An isoleucine in a helix near the target's C-terminus marks the center of this site, where aromatic and aliphatic side chains of the binder converge. The target is toxin ParE1/3/4 from Variovorax, and the binder is a nanobody. All structures here are models, and every effect on binding is computed from them rather than measured.

Target sequence: MSVKGAKRFLVRPRAGAQITAAIQYYAVTMQAPSAARGFVDELQSAYELIKRNPDAGSPRLEAELGMPGLRSWRLPKYPYLIVYFRHPDFVDVVDVPHTRTNYLAALINDLGLP

Starting nanobody: QLQLVESGGGLVQAGGSLRLSCTASGRASNMGWFRQGPGKEREFVALINWSGDATYYADSVKGRFTISRDNAKNTLYLQMNSLKSEDTAVYYCAAREPNSSSYRFFGYWGKGTRVTVSS

In silico complex, binder last:
Amino acid sequence: MSVKGAKRFLVRPRAGAQITAAIQYYAVTMQAPSAARGFVDELQSAYELIKRNPDAGSPRLEAELGMPGLRSWRLPKYPYLIVYFRHPDFVDVVDVPHTRTNYLAALINDLGLP
Amino acid sequence: QLQLVESGGGLVQAGGSLRLSCTASGRASNMGWFRQGPGKEREFVALINWSGDATYYADSVKGRFTISRDNAKNTLYLQMNSLKSEDTAVYYCAAREPNSSSYRFFGYWGKGTRVTVSS
Repeated sequence: MSVKGAKRFLVRPRAGAQITAAIQYYAVTMQAPSAARGFVDELQSAYELIKRNPDAGSPRLEAELGMPGLRSWRLPKYPYLIVYFRHPDFVDVVDVPHTRTNYLAALINDLGLP
Repeated sequence: QLQLVESGGGLVQAGGSLRLSCTASGRASNMGWFRQGPGKEREFVALINWSGDATYYADSVKGRFTISRDNAKNTLYLQMNSLKSEDTAVYYCAAREPNSSSYRFFGYWGKGTRVTVSS
């Protein structure tokens, strides 16, 4: 019997801040706590799917930006995208942007600085 | 070892135009422009992929700046129109080598060319 190493899930500070802001937007700004709970539920479900199979996310950003391992996962009912690198030992969530923003420019800026 | 040399910077009046060039010593995959204004952090301006069919721009320059490349000459361009005083900065060329496995977006940087927009 072999023991599998569990894939770790690292959420970078930028991505964490975006998640917090989205929850606050739905719960407080929109006065919609059920939408906020739904967002959290969908995010948690996406994390479990990605953790079980990091290759399940779309490789579109890897192809467009030429960054090995870069994947994305669109939440089904919310306009947010999980942008992550699949690494050998962990999943590295680098950004959770609203899909209607210029999120690629922000991502390139963050990843492109020395 | 990829060498990048920017040129075309200078003094220009607000509303004017300027074209920057960056000549690479060899083939690069993605190439882009960054800039650093006085007292500011370096920031992204524009990116173009190897084939030239995908371009990305910072919101502050979208519609005014156009990135392009000539792969036969290993040269990257930035056409800057409707320049504003806020565009005053040192402009840096950046490149990613082909087939890189690095998680760093760009491995090579030029020394920059200065653009000053006077009002």

Numbering is sequential along each chain and follows no antibody scheme. At the start, that isoleucine, target Ile108, meets binder Phe44, Leu47, Tyr56 and Phe105. The nanobody also reaches the target's Glu64 to Pro68 segment, Phe85 and His87, and the tail ending at Pro114. Each step is compared with the parent, the best design up to that point.

## Step 1: S100T

Should S100T be made, recognition of the target is predicted to deteriorate. Binder Ser100, in CDR3, only grazes target Pro68, and the variant cannot be placed reliably. So light a contact does not explain the cost of an added methyl group.

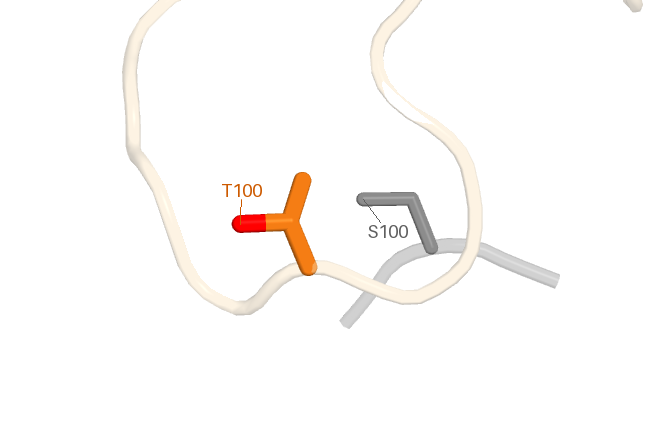
S100T, with the old side chain gray and the new one orange; target residues, blue in close-ups, are too distant to appear here. Only one of the repeated predictions is pictured each time, with dashes for its possible hydrogen bonds; the text goes by what most predictions agree on, which may be fewer bonds.

## Step 2: R104W

The R104W variant is expected to lose a great deal of affinity. Binder Arg104, also in CDR3, just brushes target Met67, and the tryptophan version has no dependable pose. A rigid ring may fit the loop less well than a flexible, charged chain.

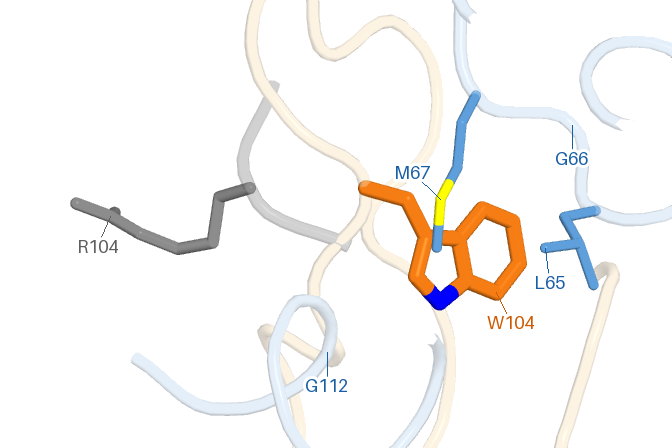
R104W beside target Leu65, Gly66, Met67 and Gly112.

## Step 3: L47V and R96L

Looking at L47V with R96L, the computed verdict is strongly unfavorable. In the parent, binder Leu47 rests against target Ile108, and binder Arg96, at the base of CDR3, lies against target Met67. Both replacements shorten the reach, but the variant's placement is uncertain and this step cannot divide the blame.

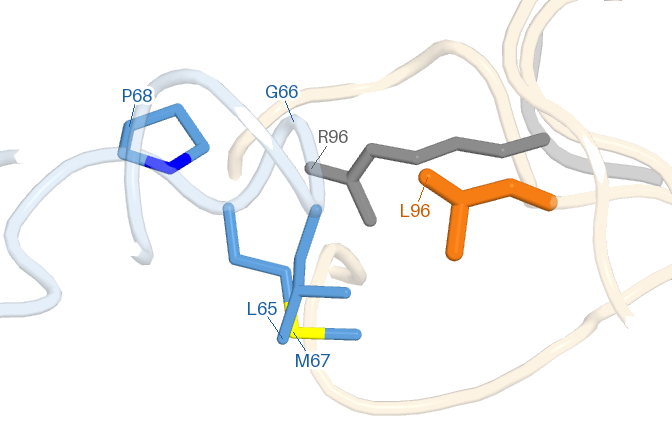
R96L with target Leu65, Gly66, Met67 and Pro68.

## Step 4: L47T and R96Q

With L47T and R96Q, modelled recognition deteriorates, and no clear binding geometry emerges. Threonine offers target Ile108 less hydrophobic surface, while glutamine removes the charge and some length beside target Met67. Either could account for the loss.

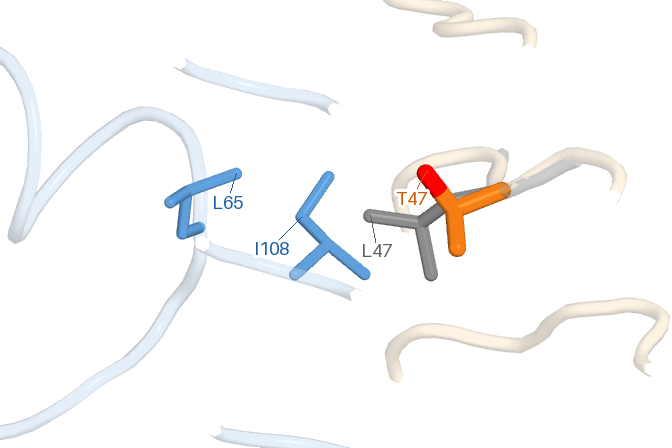
L47T, laid onto the parent's pose, with target Leu65 and Ile108.

## Step 5: N30L

The N30L variant is predicted to lose affinity. Binder Asn30, in CDR1, hydrogen-bonds to the backbone of target Leu65 at the end of a helix. A leucine side chain cannot make that bond, a plausible cause, although the variant's own contacts are unresolved.

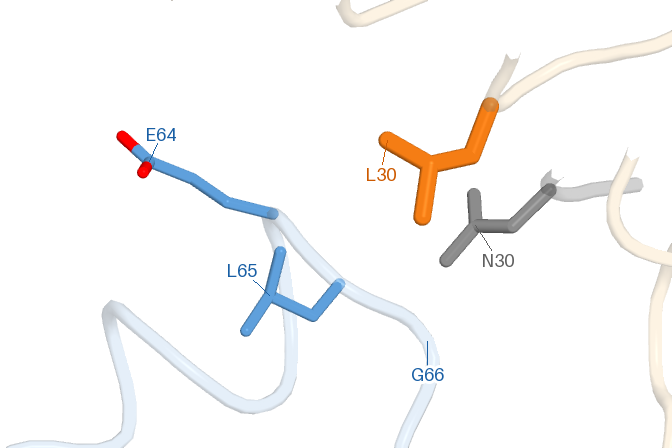
N30L near target Glu64, Leu65 and Gly66.

## Step 6: R96L

For R96L alone, the predicted verdict is unfavorable. The arginine that lay against target Met67 is gone, and the model settles on no firm pose. The loss is smaller than in step 3, suggesting that L47V adds a cost there and that target Ile108 is better served by leucine.

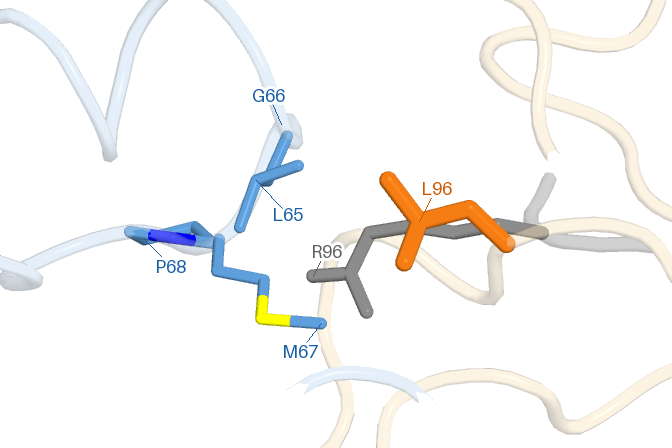
R96L beside the target segment from Leu65 to Pro68.

## Step 7: N99H and Y103G

Should N99H and Y103G be made together, recognition is expected to deteriorate sharply. Binder Asn99 has no lasting target contact, whereas binder Tyr103 leans on target Phe85 and His87 and hydrogen-bonds to the latter. Glycine removes that ring and probably loosens CDR3. It is the likelier culprit, but the mutations are not separated and the variant lacks a trustworthy pose.

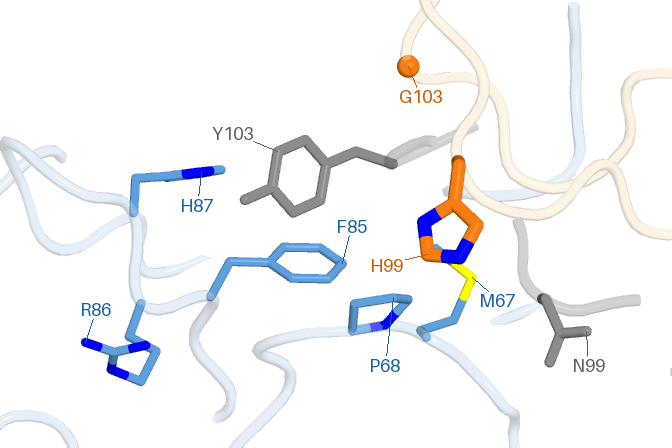
Y103G and N99H, laid onto the parent's pose, with target Met67, Pro68, Phe85, Arg86 and His87.

## Step 8: R96W and Y103K

The variant with R96W and Y103K loses predicted affinity. Tryptophan brings bulk to the position beside target Met67, and lysine lacks the flat face that tyrosine presents to target Phe85 and His87. Neither explanation can be checked, since the pose is unsettled. The starting design remains the parent.

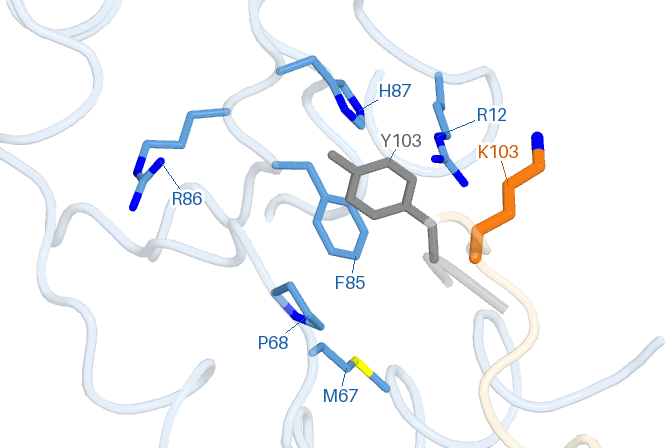
Y103K among target Arg12, Met67, Pro68, Phe85, Arg86 and His87.

## Step 9: N30H

Looking at N30H, the computed verdict is favorable. Where asparagine bonded to the backbone of target Leu65, binder His30 bonds to the backbone of target Glu64 and lays its ring against Leu65. This helix end seems to reward a side chain that both packs and hydrogen-bonds, which leucine cannot do. The gain comes even though binder Phe105 loses contact with target Ile108 and Gly112. N30H is carried forward.

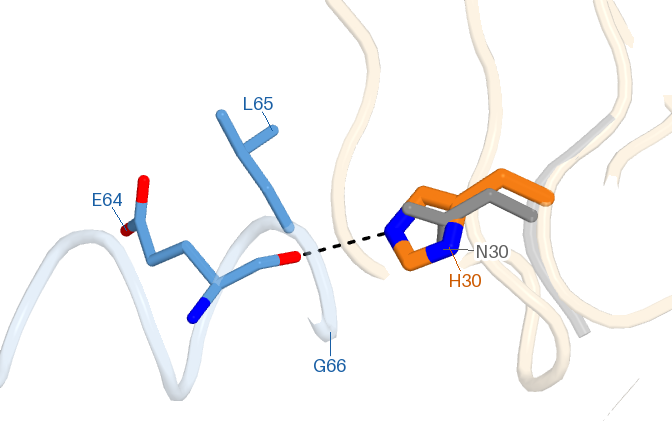
N30H with target Glu64, Leu65 and Gly66.

## Step 10: H30I and S100I

If H30I and S100I are introduced, predicted recognition falls steeply, and the binder has no reliable placement. Isoleucine cannot keep the histidine's bond to the target Glu64 backbone. Binder Ser100, which only skims target Gly66 and Pro68, again becomes a branched residue. Both changes echo earlier losses, so both may contribute.

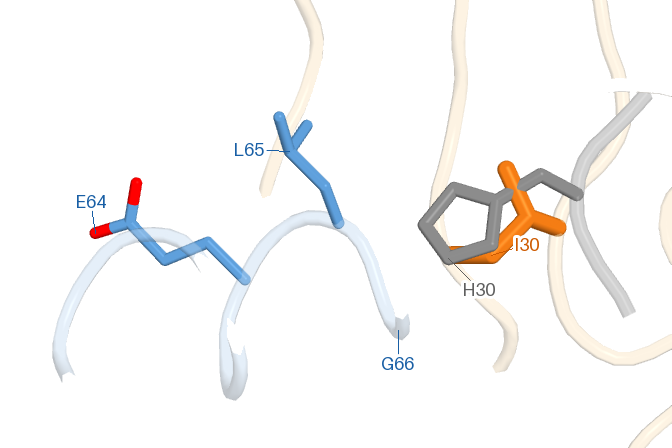
H30I next to target Glu64, Leu65 and Gly66.

## Step 11: F105V

The F105V variant is expected to lose affinity. Binder Phe105, in CDR3, sits among target Leu65, Met67 and Leu111, and its backbone hydrogen-bonds to that of Leu111. Valine keeps Met67 and Leu111 and adds target Gly112, but gives up Leu65 and the backbone bond. It is probably too small for this hydrophobic patch.

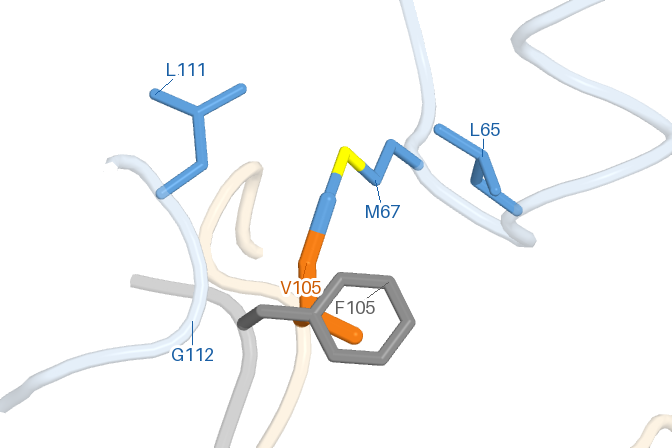
F105V with target Leu65, Met67, Leu111 and Gly112.

## Step 12: F105I

For F105I, the modelled verdict is favorable. Binder Ile105 contacts target Met67, Ile108, Leu111 and Gly112 and preserves the backbone bond to Leu111, while binder Trp109 gains contact with Gly112. One carbon longer than valine, isoleucine reaches Ile108, which the parent's phenylalanine misses. Both aliphatic residues leave target Leu65, so fit against the Ile108 helix appears to matter more. F105I joins N30H in the parent.

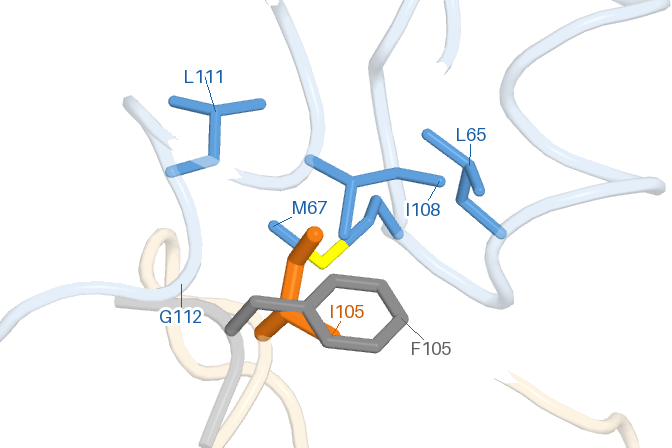
F105I among target Leu65, Met67, Ile108, Leu111 and Gly112.

## Step 13: Y103R and R104Y

Should Y103R and R104Y be made, recognition is predicted to deteriorate. Binder Arg103 still hydrogen-bonds to target His87 and forms a salt bridge with target Asp92, but it loses the ring packing on Phe85 and His87 and approaches the positive charge of target Arg12.

In this parent, binder Arg104 bonds to the backbone of target Leu113 and Pro114; tyrosine lies against those residues without the bonds. Binder Ile105 also parts from target Gly112, and binder Trp109 from target Pro114. The salt bridge apparently cannot repay these combined losses.

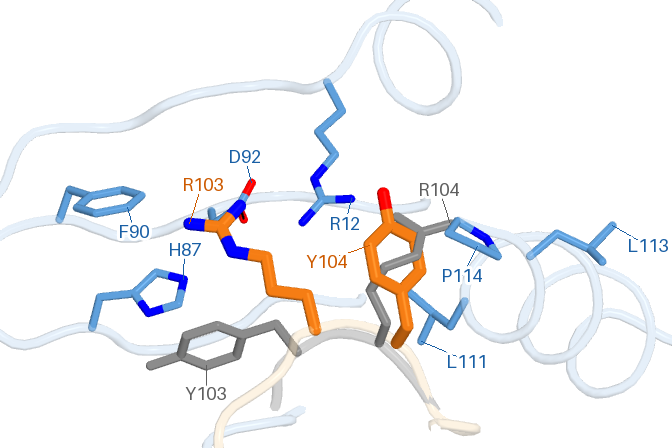
Y103R and R104Y with target residues including Arg12, His87, Asp92, Leu113 and Pro114.

## Step 14: S101W

The S101W variant loses affinity in the prediction. Binder Ser101 has only a glancing contact with target Pro68, and tryptophan finds no steady partner. The contacts leave the loss unexplained, though the extra bulk may disturb CDR3.

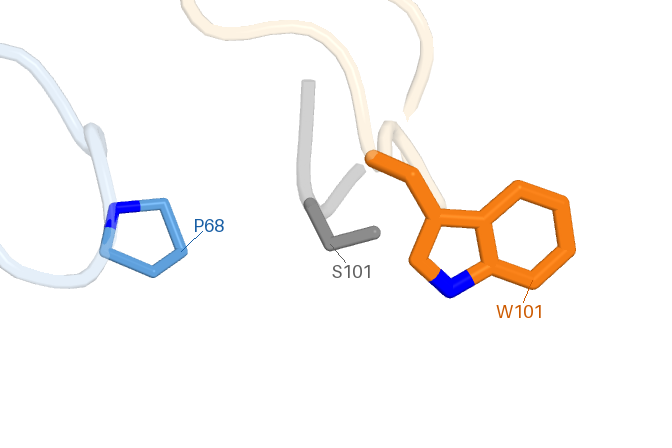
S101W near target Pro68.

## Step 15: Y56H

Looking at Y56H, the computed verdict is neutral. Binder Tyr56, at the far edge of CDR2, hydrogen-bonds to target Glu64 and covers target Leu104 and Ile108. Histidine does the same and adds packing against Glu64, so either polar ring seems adequate. The parent keeps tyrosine.

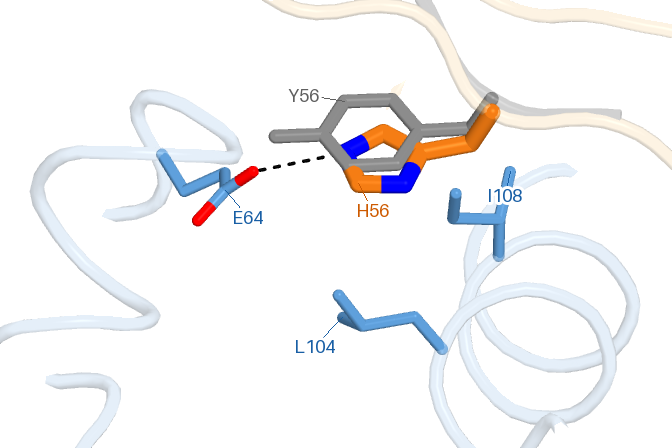
Y56H with target Glu64, Leu104 and Ile108.

## Step 16: Y56H and I105L

With Y56H and I105L together, recognition is predicted to improve. Binder His56 repeats the contacts just described. Binder Leu105 retains target Met67, Ile108 and Leu111, including the backbone bond, and lets go of Gly112.

Because Y56H alone is neutral, the gain probably comes from leucine, by itself or in concert with histidine. Its branch lies farther from the backbone and may fit the patch better, though the contacts show no obvious advantage. Both mutations are carried forward.

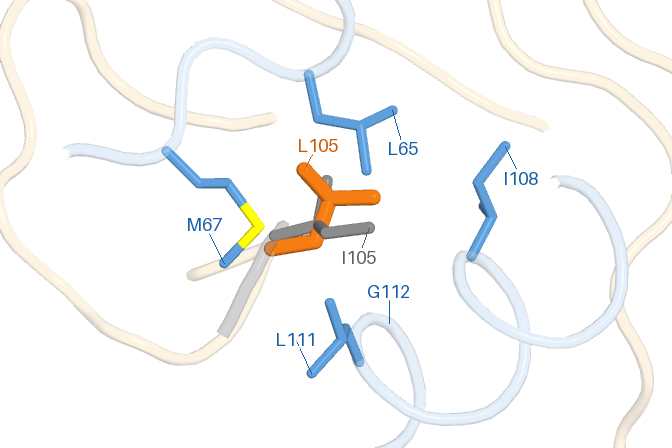
I105L among target Leu65, Met67, Ile108, Leu111 and Gly112.

## Step 17: R96L

On this parent, the R96L variant is expected to lose a great deal of affinity. Binder Arg96 now hydrogen-bonds to the backbone of target Gly66, which leucine merely touches. Elsewhere, binder Tyr103 loses its bond to target His87, and binder Leu105 and Trp109 lose their packing against target Leu111 and Pro114, respectively. Arginine may therefore help position the whole of CDR3, consistent with the losses in every variant that replaces it.

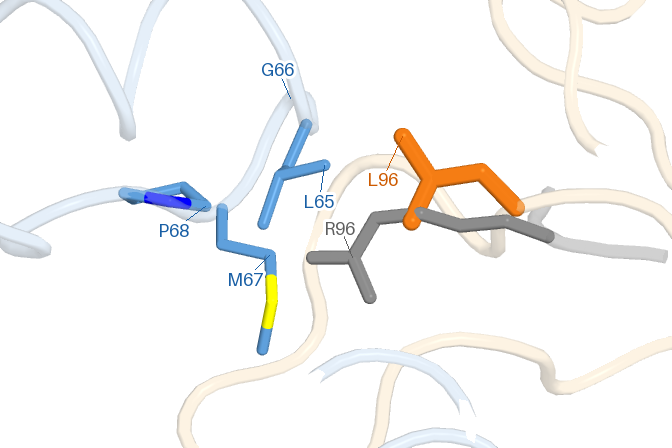
R96L alongside target Leu65, Gly66, Met67 and Pro68.

## The resulting design and the target's preferences

The best design is that of step 16, which differs from the start by N30H, Y56H and F105L. It is predicted to bind far better than the start, and its interface is modelled with confidence.

Final nanobody: QLQLVESGGGLVQAGGSLRLSCTASGRASHMGWFRQGPGKEREFVALINWSGDATHYADSVKGRFTISRDNAKNTLYLQMNSLKSEDTAVYYCAAREPNSSSYRLFGYWGKGTRVTVSS

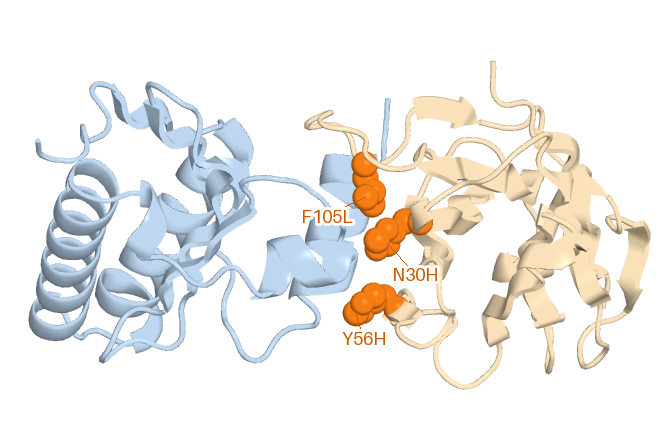
The whole final complex, with the target pale blue, the binder pale orange and the side chains that differ from the start as orange spheres.

The predictions favor a hydrophobic core around target Ile108, supplied by binder Phe44, Leu47 and a medium-sized aliphatic residue at 105. Leucine, tested alongside His56, does best at 105, followed by isoleucine; both keep the backbone bond to target Leu111. Binder Phe34, Arg42, Phe106 and Trp109 hold the target's tail, and binder Tyr57 and Asp59 bond to target Asn102, although these positions, like Phe44, are untested.

Around that core, the models prefer side chains that can hydrogen-bond. On the binder, that means histidine at 30 for the backbone of target Glu64, histidine or tyrosine at 56 for the same glutamate, and tyrosine at 103 for target Phe85 and His87. Arginines at binder positions 96 and 104 suit the loop backbone at target Gly66 and the C-terminus.

The predictions argue against purely aliphatic residues at binder positions 30 and 96, valine at 105, large aromatics at 104, and bulkier replacements for Ser100 or Ser101. Shortening Leu47 or removing the Tyr103 ring also looks unfavorable, though the evidence for each comes only from paired mutations.